Mutating a minibinder against Dicer-like protein 2

The target is the Dicer dsRNA-binding fold domain of Dicer-like protein 2 from Coccidioides immitis.

Target sequence: ARNHLSHFCGTLSAEFIATDPEFVLEGDDTTGFSAKVILPSFLDPKLREFRGILLWKTEKMAKRDASFQAYVALYEAGLVNDYLMPAHHHIDDE

Starting binder sequence: PSAIVVQLENLPGMLMFELNRLQNSKDYDEVEEFLDEFEDLLKKEEKIVKKSGDPEKEAALAIIKRMRGMLKDFRRARSN

Predicted complex (target, then binder):
């Protein structure tokens, strides 16, 4: 299976020219970092804010966690297509 | 399912997403930093799971073991 997430991120950015996602960082070097991502306001209010699920050593990883949670929620809401998640192919017996 | 297993079940998807993005990266420092931090996280989570007494401890450890395998395979593939 091939993961098309990098392509989707570039495509999504082009389609939402008006506003980039915003990040709010919490924590410190001692306790670890977590992030919240805030998506553009034109999206459904239920799809605007997503928190990462773990504490990470760096802010960069915290942002990746939050971004992945947002991606999953958008996918479950039907806003991204199957070719970005090829695991939806029929049992891989093509 | 326990809270720790729910958190851990999300991570293999995130790991696969990031490894796919990084597989052709020429930013070797970024790749190494990602791998090291993810491995450090797995060590931390394993300690928490083992100390927790969680009834789903073995399921959680299996998820961690799977991710360690993914990281090992990724490092091997890039070194070839």
């Amino acid at each position: 299976a091939r993961n098309h997430l990098s392509h989707f991120c570039g495509t999504l950015s082009a389609e939402f020219i008006a506003t980039d996602p915003e990040f709010v960082l919490e924590g410190d070097d001692t306790t670890g970092f977590s992030a919240k991502v805030i998506l553009p306001s034109f999206l459904d209010p239920k799809l605007r804010e997503f928190r990462g699920i773990l504490l990470w050593k760096t802010e960069k990883m915290a942002k990746r966690d939050a971004s992945f949670q947002a991606y999953v929620a958008l996918y479950e809401a039907g806003l991204v297509n199957d070719y970005l998640m090829p695991a939806h192919h029929h049992i891989d017996d093509e | 399912p326990s809270a720790i297993v729910v958190q851990l079940e999300n991570l293999p998807g995130m790991l696969m997403f990031e490894l796919n993005r990084l597989q052709n990266s020429k930013d070797y420092d970024e790749v190494e930093e990602f791998l090291d931090e993810f491995e450090d996280l797995l060590k931390k989570e394993e300690k928490i799971v083992k100390k927790s007494g969680d009834p789903e401890k073995e399921a959680a450890l299996a998820i961690i073991k799977r991710m360690r395998g993914m990281l090992k395979d990724f490092r091997r593939a890039r070194s070839n």

None of these binders has been made or assayed; all structures and effects on binding are computed predictions.

1. Binding after the binder mutations Met14 to Leu and Arg21 to Ala is predicted to be slightly stronger. Both lie on helix 1. Leucine keeps methionine's packing against target Trp56, Asp65 and Phe68 but no longer reaches target Arg64. Alanine only grazes target His4, yet it removes a positive charge close to Arg64. Relief of that repulsion may explain the gain, although neither mutation is tested alone. Both are carried forward.

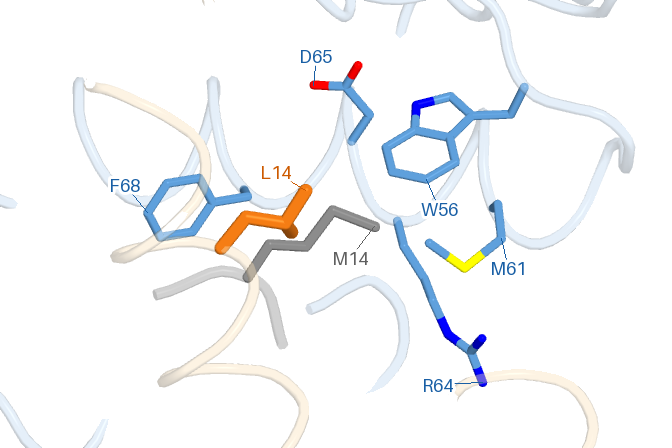
Binder Met14 to Leu, with the old side chain gray, the new one orange, and target Trp56, Met61, Arg64, Asp65 and Phe68 blue. Only one of the repeated predictions is pictured each time, with dashes for its possible hydrogen bonds; the description keeps to bonds found in a majority of the models.

2. Changing Phe34 to Glu, Glu37 to Gln and Glu45 to Ile on binder helix 2 greatly reduces predicted affinity. Phe34 ordinarily rests on target Met61 and Arg64, while Glu37 hydrogen-bonds to target Thr58 and the backbone of Lys57 and Thr58. The mutant cannot be placed reliably, so its contacts are unknown. Replacing a packed ring with a charge, or neutralizing a hydrogen-bonded carboxylate, could each be costly.

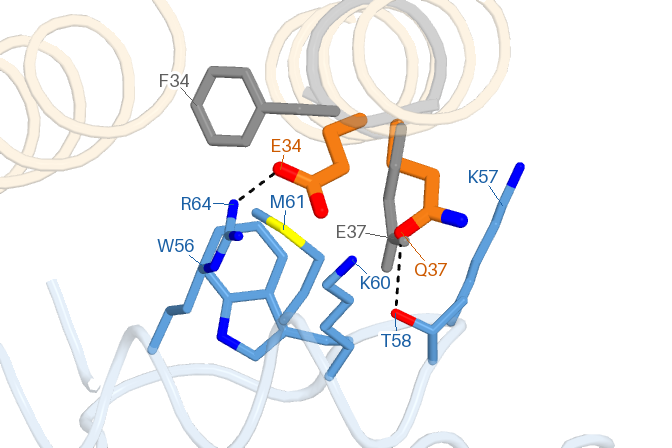
Binder Glu37 to Gln and Phe34 to Glu, with target Trp56, Lys57, Thr58, Met61 and Arg64.

3. With Gly13 to Tyr and Leu14 to Tyr in place, the binder is expected to bind far worse. Gly13 lies at the edge of target Phe68, and Leu14 fits against that ring and target Trp56 and Asp65. No dependable arrangement emerges for the mutant; two adjacent tyrosines may be more than this surface can accommodate.

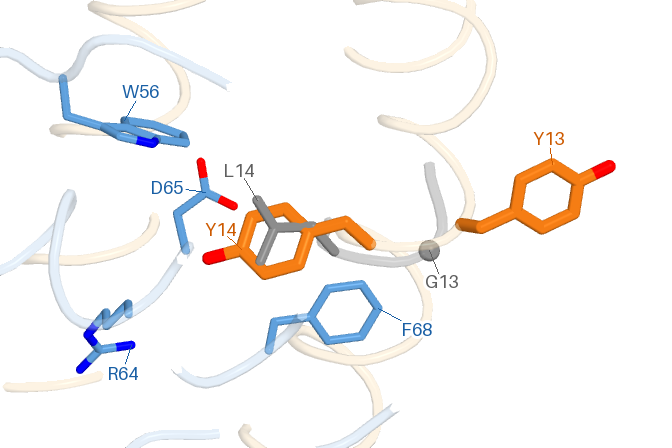
Binder Leu14 to Tyr and Gly13 to Tyr, with target Trp56, Arg64, Asp65 and Phe68.

4. Judged against the best design so far, a binder carrying Phe17 to Met, Glu37 to Phe and Glu45 to Met has a far looser predicted hold. Phe17 normally spreads across target Ala1, His4, Phe68, Tyr71 and Leu84, which a flexible methionine may cover poorly. Phenylalanine at 37 cannot supply glutamate's side-chain hydrogen bonds. Either could matter, but the mutant's placement is too uncertain to say.

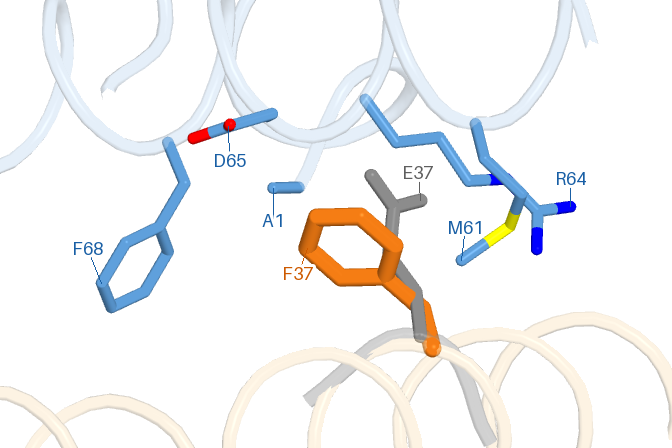
Binder Glu37 to Phe, with the old binder overlaid on the new pose beside target Ala1, Met61, Arg64, Asp65 and Phe68.

5. Predicted binding after the binder mutations Leu14 to His and Glu37 to Gln is much weaker. The new contacts cannot be assigned with confidence. Histidine brings polar atoms to leucine's place against target Trp56 and Phe68, while glutamine alters the group bonded to the target's Lys57–Thr58 backbone. Both are plausible liabilities.

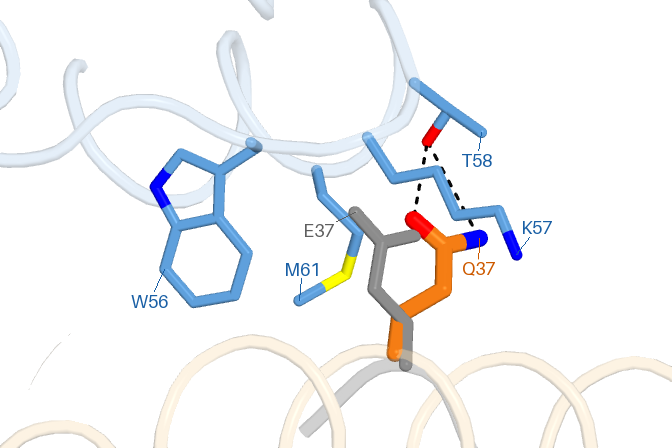
Binder Glu37 to Gln, with target Trp56, Lys57, Thr58 and Met61.

6. In the modelled complex, changing binder Asn10 to Glu and Lys44 to Trp reduces affinity. Asn10 lies against target Ile53 and hydrogen-bonds to target Gln69, whereas Lys44 only brushes target Leu55. Losing the asparagine amide is one possible cause and adding a bulky indole is another; no trustworthy structure is available to distinguish them.

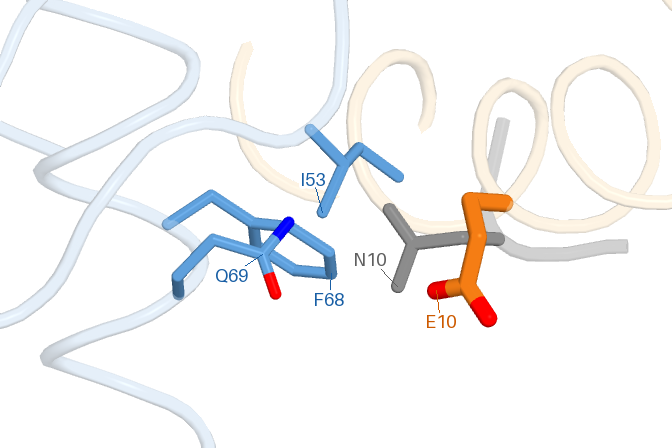
Binder Asn10 to Glu, with target Ile53, Phe68 and Gln69.

7. With Glu18 to Asn and Glu37 to Asp, the binder is predicted to bind worse. Asn18 keeps a hydrogen bond to the backbone of target Ala1 but loses the packing and salt bridge with target Arg64. Asp37 still reaches target Thr58 and Met61, but the backbone hydrogen bonds disappear. New contacts from binder Asn20 and Ala21 apparently do not compensate. Since aspartate retains the charge, its lost bonds suggest that reach matters at 37.

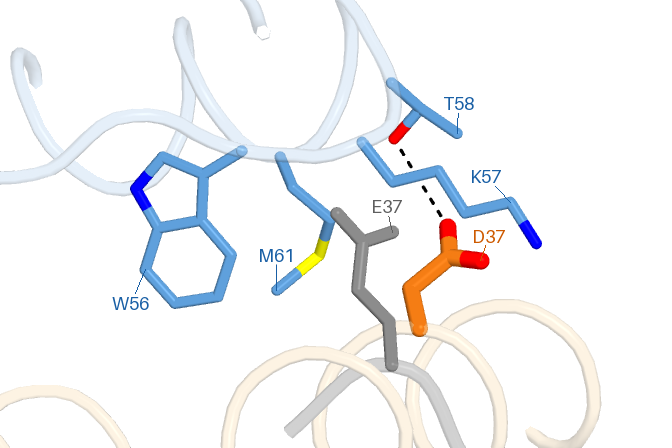
Binder Glu37 to Asp, with target Trp56, Lys57, Thr58 and Met61.

8. Compared with the best design so far, the binder with Pro1 to Ser and Pro12 to Glu has a far firmer predicted hold. Neither position makes a lasting contact with the target before or after, so contacts do not explain the gain. Pro12 lies within helix 1, where proline cannot donate the usual backbone hydrogen bond. Replacing it may steady the helix, though its effect is not separated from that of the terminal serine. Both mutations are carried forward.

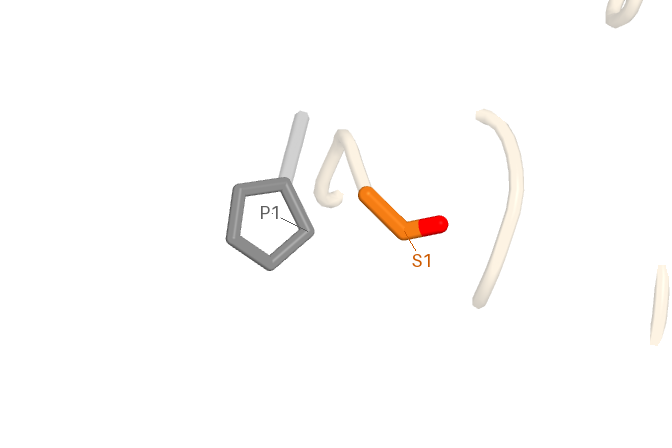
Binder Pro1 to Ser, with the old binder overlaid on the new pose and no target residue near enough to draw.

9. Computed binding after Gln7 to Leu and Glu9 to Met on binder helix 1 is about the same. Leucine rests against target Leu54 just as glutamine does, and position 9 stays out of steady contact. Greater hydrophobicity brings no evident benefit here, and neither mutation is kept.

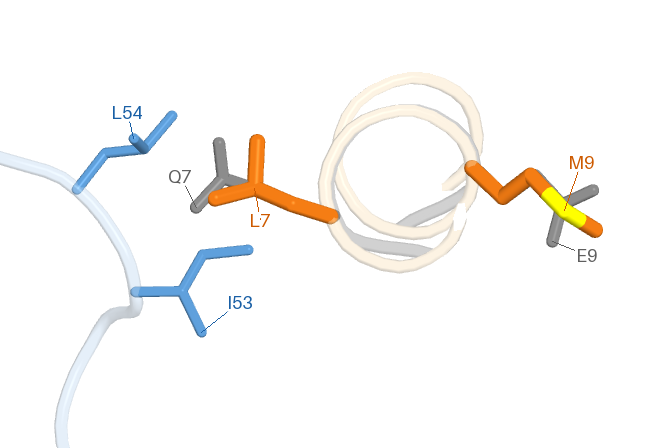
Binder Gln7 to Leu and Glu9 to Met, with target Ile53 and Leu54.

10. Changing binder Gln23 to Ile and Glu37 to Gln sharply lowers predicted affinity. Position 23 gives up only a glancing contact with target His88. Gln37 keeps hydrogen bonds to target Thr58 and the Lys57 backbone, but loses the Thr58 backbone bond and the packing against target Trp56, Thr58 and Met61. This makes position 37 the likelier cause: a carboxylate accepts hydrogen bonds through both oxygens, whereas an amide replaces one with a donor.

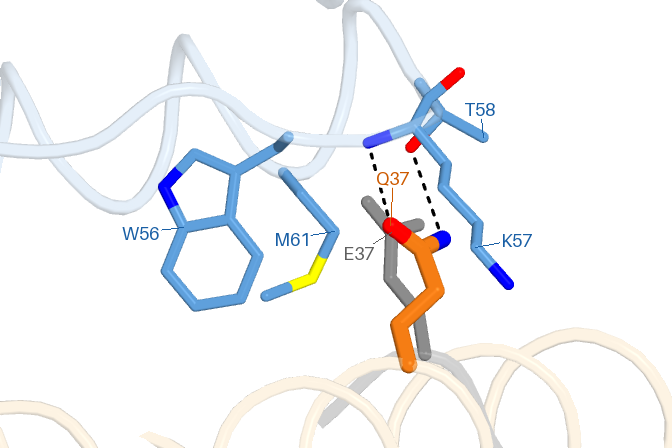
Binder Glu37 to Gln beside target Trp56, Lys57, Thr58 and Met61.

11. With Gly13 to Tyr and Glu37 to Thr in place, the binder is expected to bind much worse. Its position on the target is unresolved. Threonine is probably too short to reproduce glutamate's bonds to the target loop at Lys57 and Thr58, and tyrosine may crowd target Phe68. Tyr13 also appears in mutant 3, so the loss cannot be assigned to threonine alone.

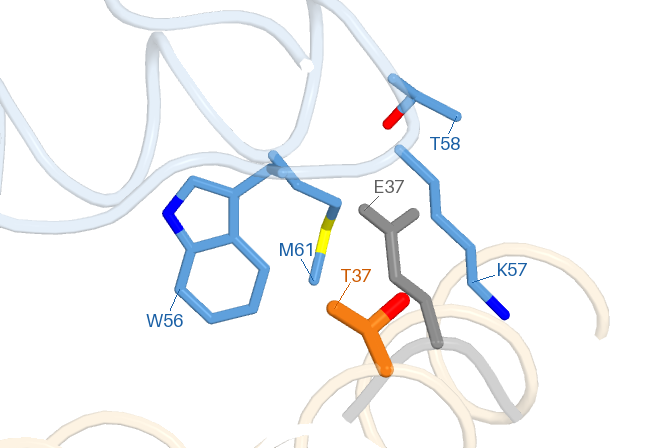
Binder Glu37 to Thr, with target Trp56, Lys57, Thr58 and Met61.

12. Against the best design so far, the binder with Leu14 to Phe and Asn20 to Phe has a predicted hold neither firmer nor looser. Phe14 adds target Met61 and Arg64 to leucine's partners, while position 20 loses faint contacts with target Pro86, Ala87 and His88. The effects may cancel, or both may be small. The pair is not kept.

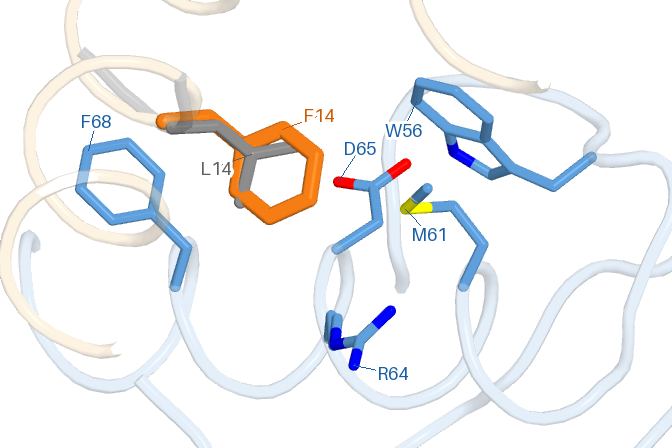
Binder Leu14 to Phe, with target Trp56, Met61, Arg64, Asp65 and Phe68.

13. Binding after the binder mutations Gln7 to Met, Leu14 to Phe and Met16 to Ala is predicted to be slightly stronger. Met7 preserves the contact with target Leu54, Phe14 again extends to target Met61 and Arg64, and position 16 has no steady partner in either form. The broader packing may help, but mutant 12 has it without a gain, so the credit belongs to the combination. All three are carried forward.

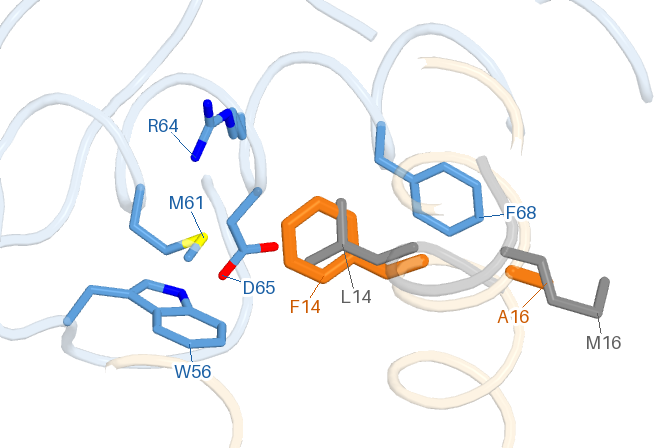
Binder Leu14 to Phe and Met16 to Ala, with target Trp56, Met61, Arg64, Asp65 and Phe68.

14. Changing Phe34 to Trp and Lys44 to Arg on binder helix 2 reduces computed affinity. Trp34 still meets target Met61 and Arg64, but binder Phe14, Glu18 and Glu30 lose packing against target Met61, Arg64 and Lys60, respectively, perhaps displaced by the larger ring. Arg44 brings its positive charge near target Lys57. A new salt bridge from binder Asp40 to that lysine appears insufficient to offset these changes.

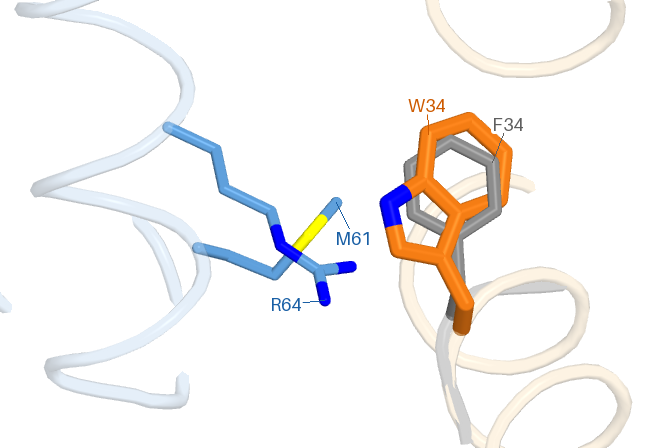
Binder Phe34 to Trp, with target Met61 and Arg64.

15. With Phe14 to Leu and Glu33 to Asp, the binder is expected to bind about equally well. Leucine gives up target Met61 and Arg64 but retains Trp56, Asp65 and Phe68, and binder position 33 remains without a steady partner. Together with mutant 12, this suggests that the contacts common to leucine and phenylalanine matter most. The best design so far is unchanged.

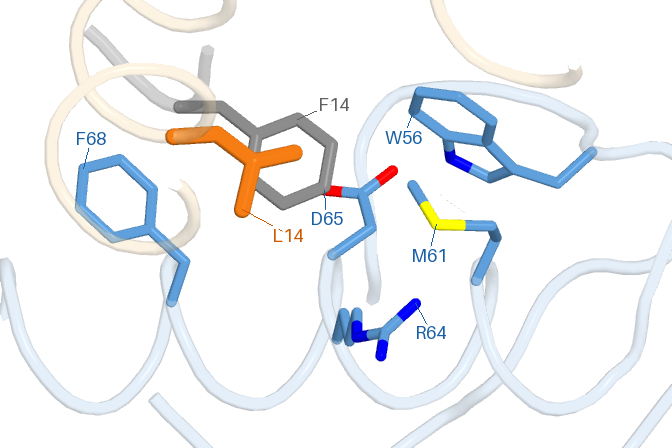
Binder Phe14 to Leu, with target Trp56, Met61, Arg64, Asp65 and Phe68.

16. Relative to the best design so far, the binder with Leu41 to Gln, Glu45 to Gln and Glu46 to Lys has much the same modelled hold. Gln41 maintains the packing against target Leu54 and Trp56 and adds a hydrogen bond to the backbone of target Leu55. That bond may merely repay the cost of taking an amide out of water. Binder positions 45 and 46 make little or no contact, and the mutations are not kept.

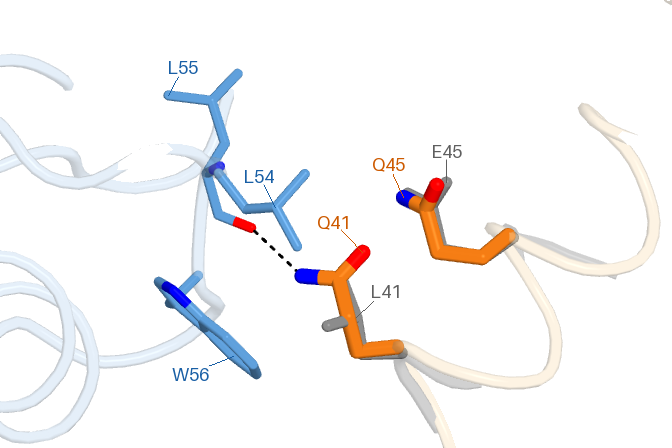
Binder Leu41 to Gln and Glu45 to Gln, with target Leu54, Leu55 and Trp56.

17. Predicted binding after the binder mutations Met7 to Leu and Glu18 to Asn is slightly weaker. Leu7 still lies against target Leu54, but Asn18 loses the backbone bond to target Ala1 and scarcely reaches target Arg64. Binder Glu30 also loses its salt bridge to target Lys60. The shorter, neutral residue at 18 is the likelier cause, consistent with mutant 7, though it is never changed alone.

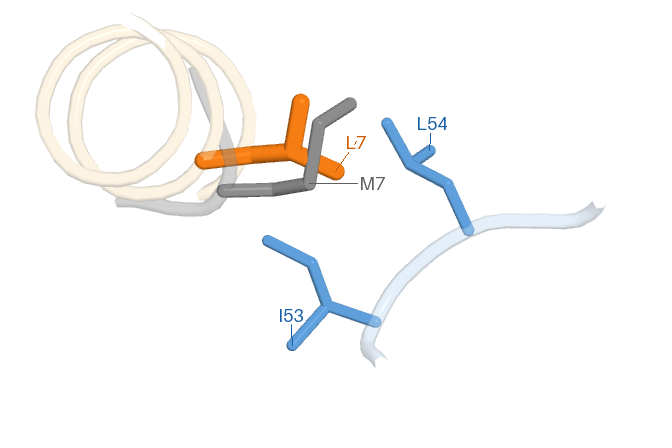
Binder Met7 to Leu, with target Ile53 and Leu54.

The best design overall is mutant 13, which has a confidently modelled interface and is predicted to bind far better than the starting binder. Its accumulated mutations are Pro1 to Ser, Gln7 to Met, Pro12 to Glu, Met14 to Phe, Met16 to Ala and Arg21 to Ala.

Final binder sequence: SSAIVVMLENLEGFLAFELNALQNSKDYDEVEEFLDEFEDLLKKEEKIVKKSGDPEKEAALAIIKRMRGMLKDFRRARSN

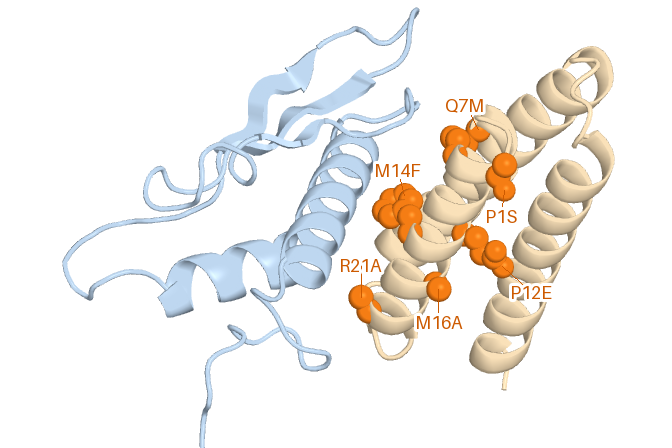
The final complex, with the target pale blue, the binder pale orange and side chains that differ from the start as orange spheres.

For this target, the predictions favor a hydrophobic face flanked by well-placed polar groups. On binder helix 1, phenylalanine or leucine at 14 covers target Trp56 and Phe68, Phe17 spans the patch around target Phe68 and Tyr71, and Met7 and Leu11 meet target Leu54. On helix 2, Phe34 rests on target Met61 and Arg64, while Phe38 and Leu41 lie against target Trp56. Binder positions 7 and 41 appear to tolerate glutamine too.

Among the binder's polar residues, the predictions most consistently favor Glu37, whose length and carboxylate suit the target's Lys57–Thr58 backbone. Every mutant replacing it fares worse, although each carries other mutations. They also favor retaining Asn10 beside target Gln69, Glu18 beside target Arg64, and Glu30 beside target Lys60 and Arg64, along with a helix 1 free of proline. The binder features they suggest avoiding are positive charge near target Arg64 or Lys57, tyrosine at 13, polar rings at 14, and a charged or larger side chain at 34.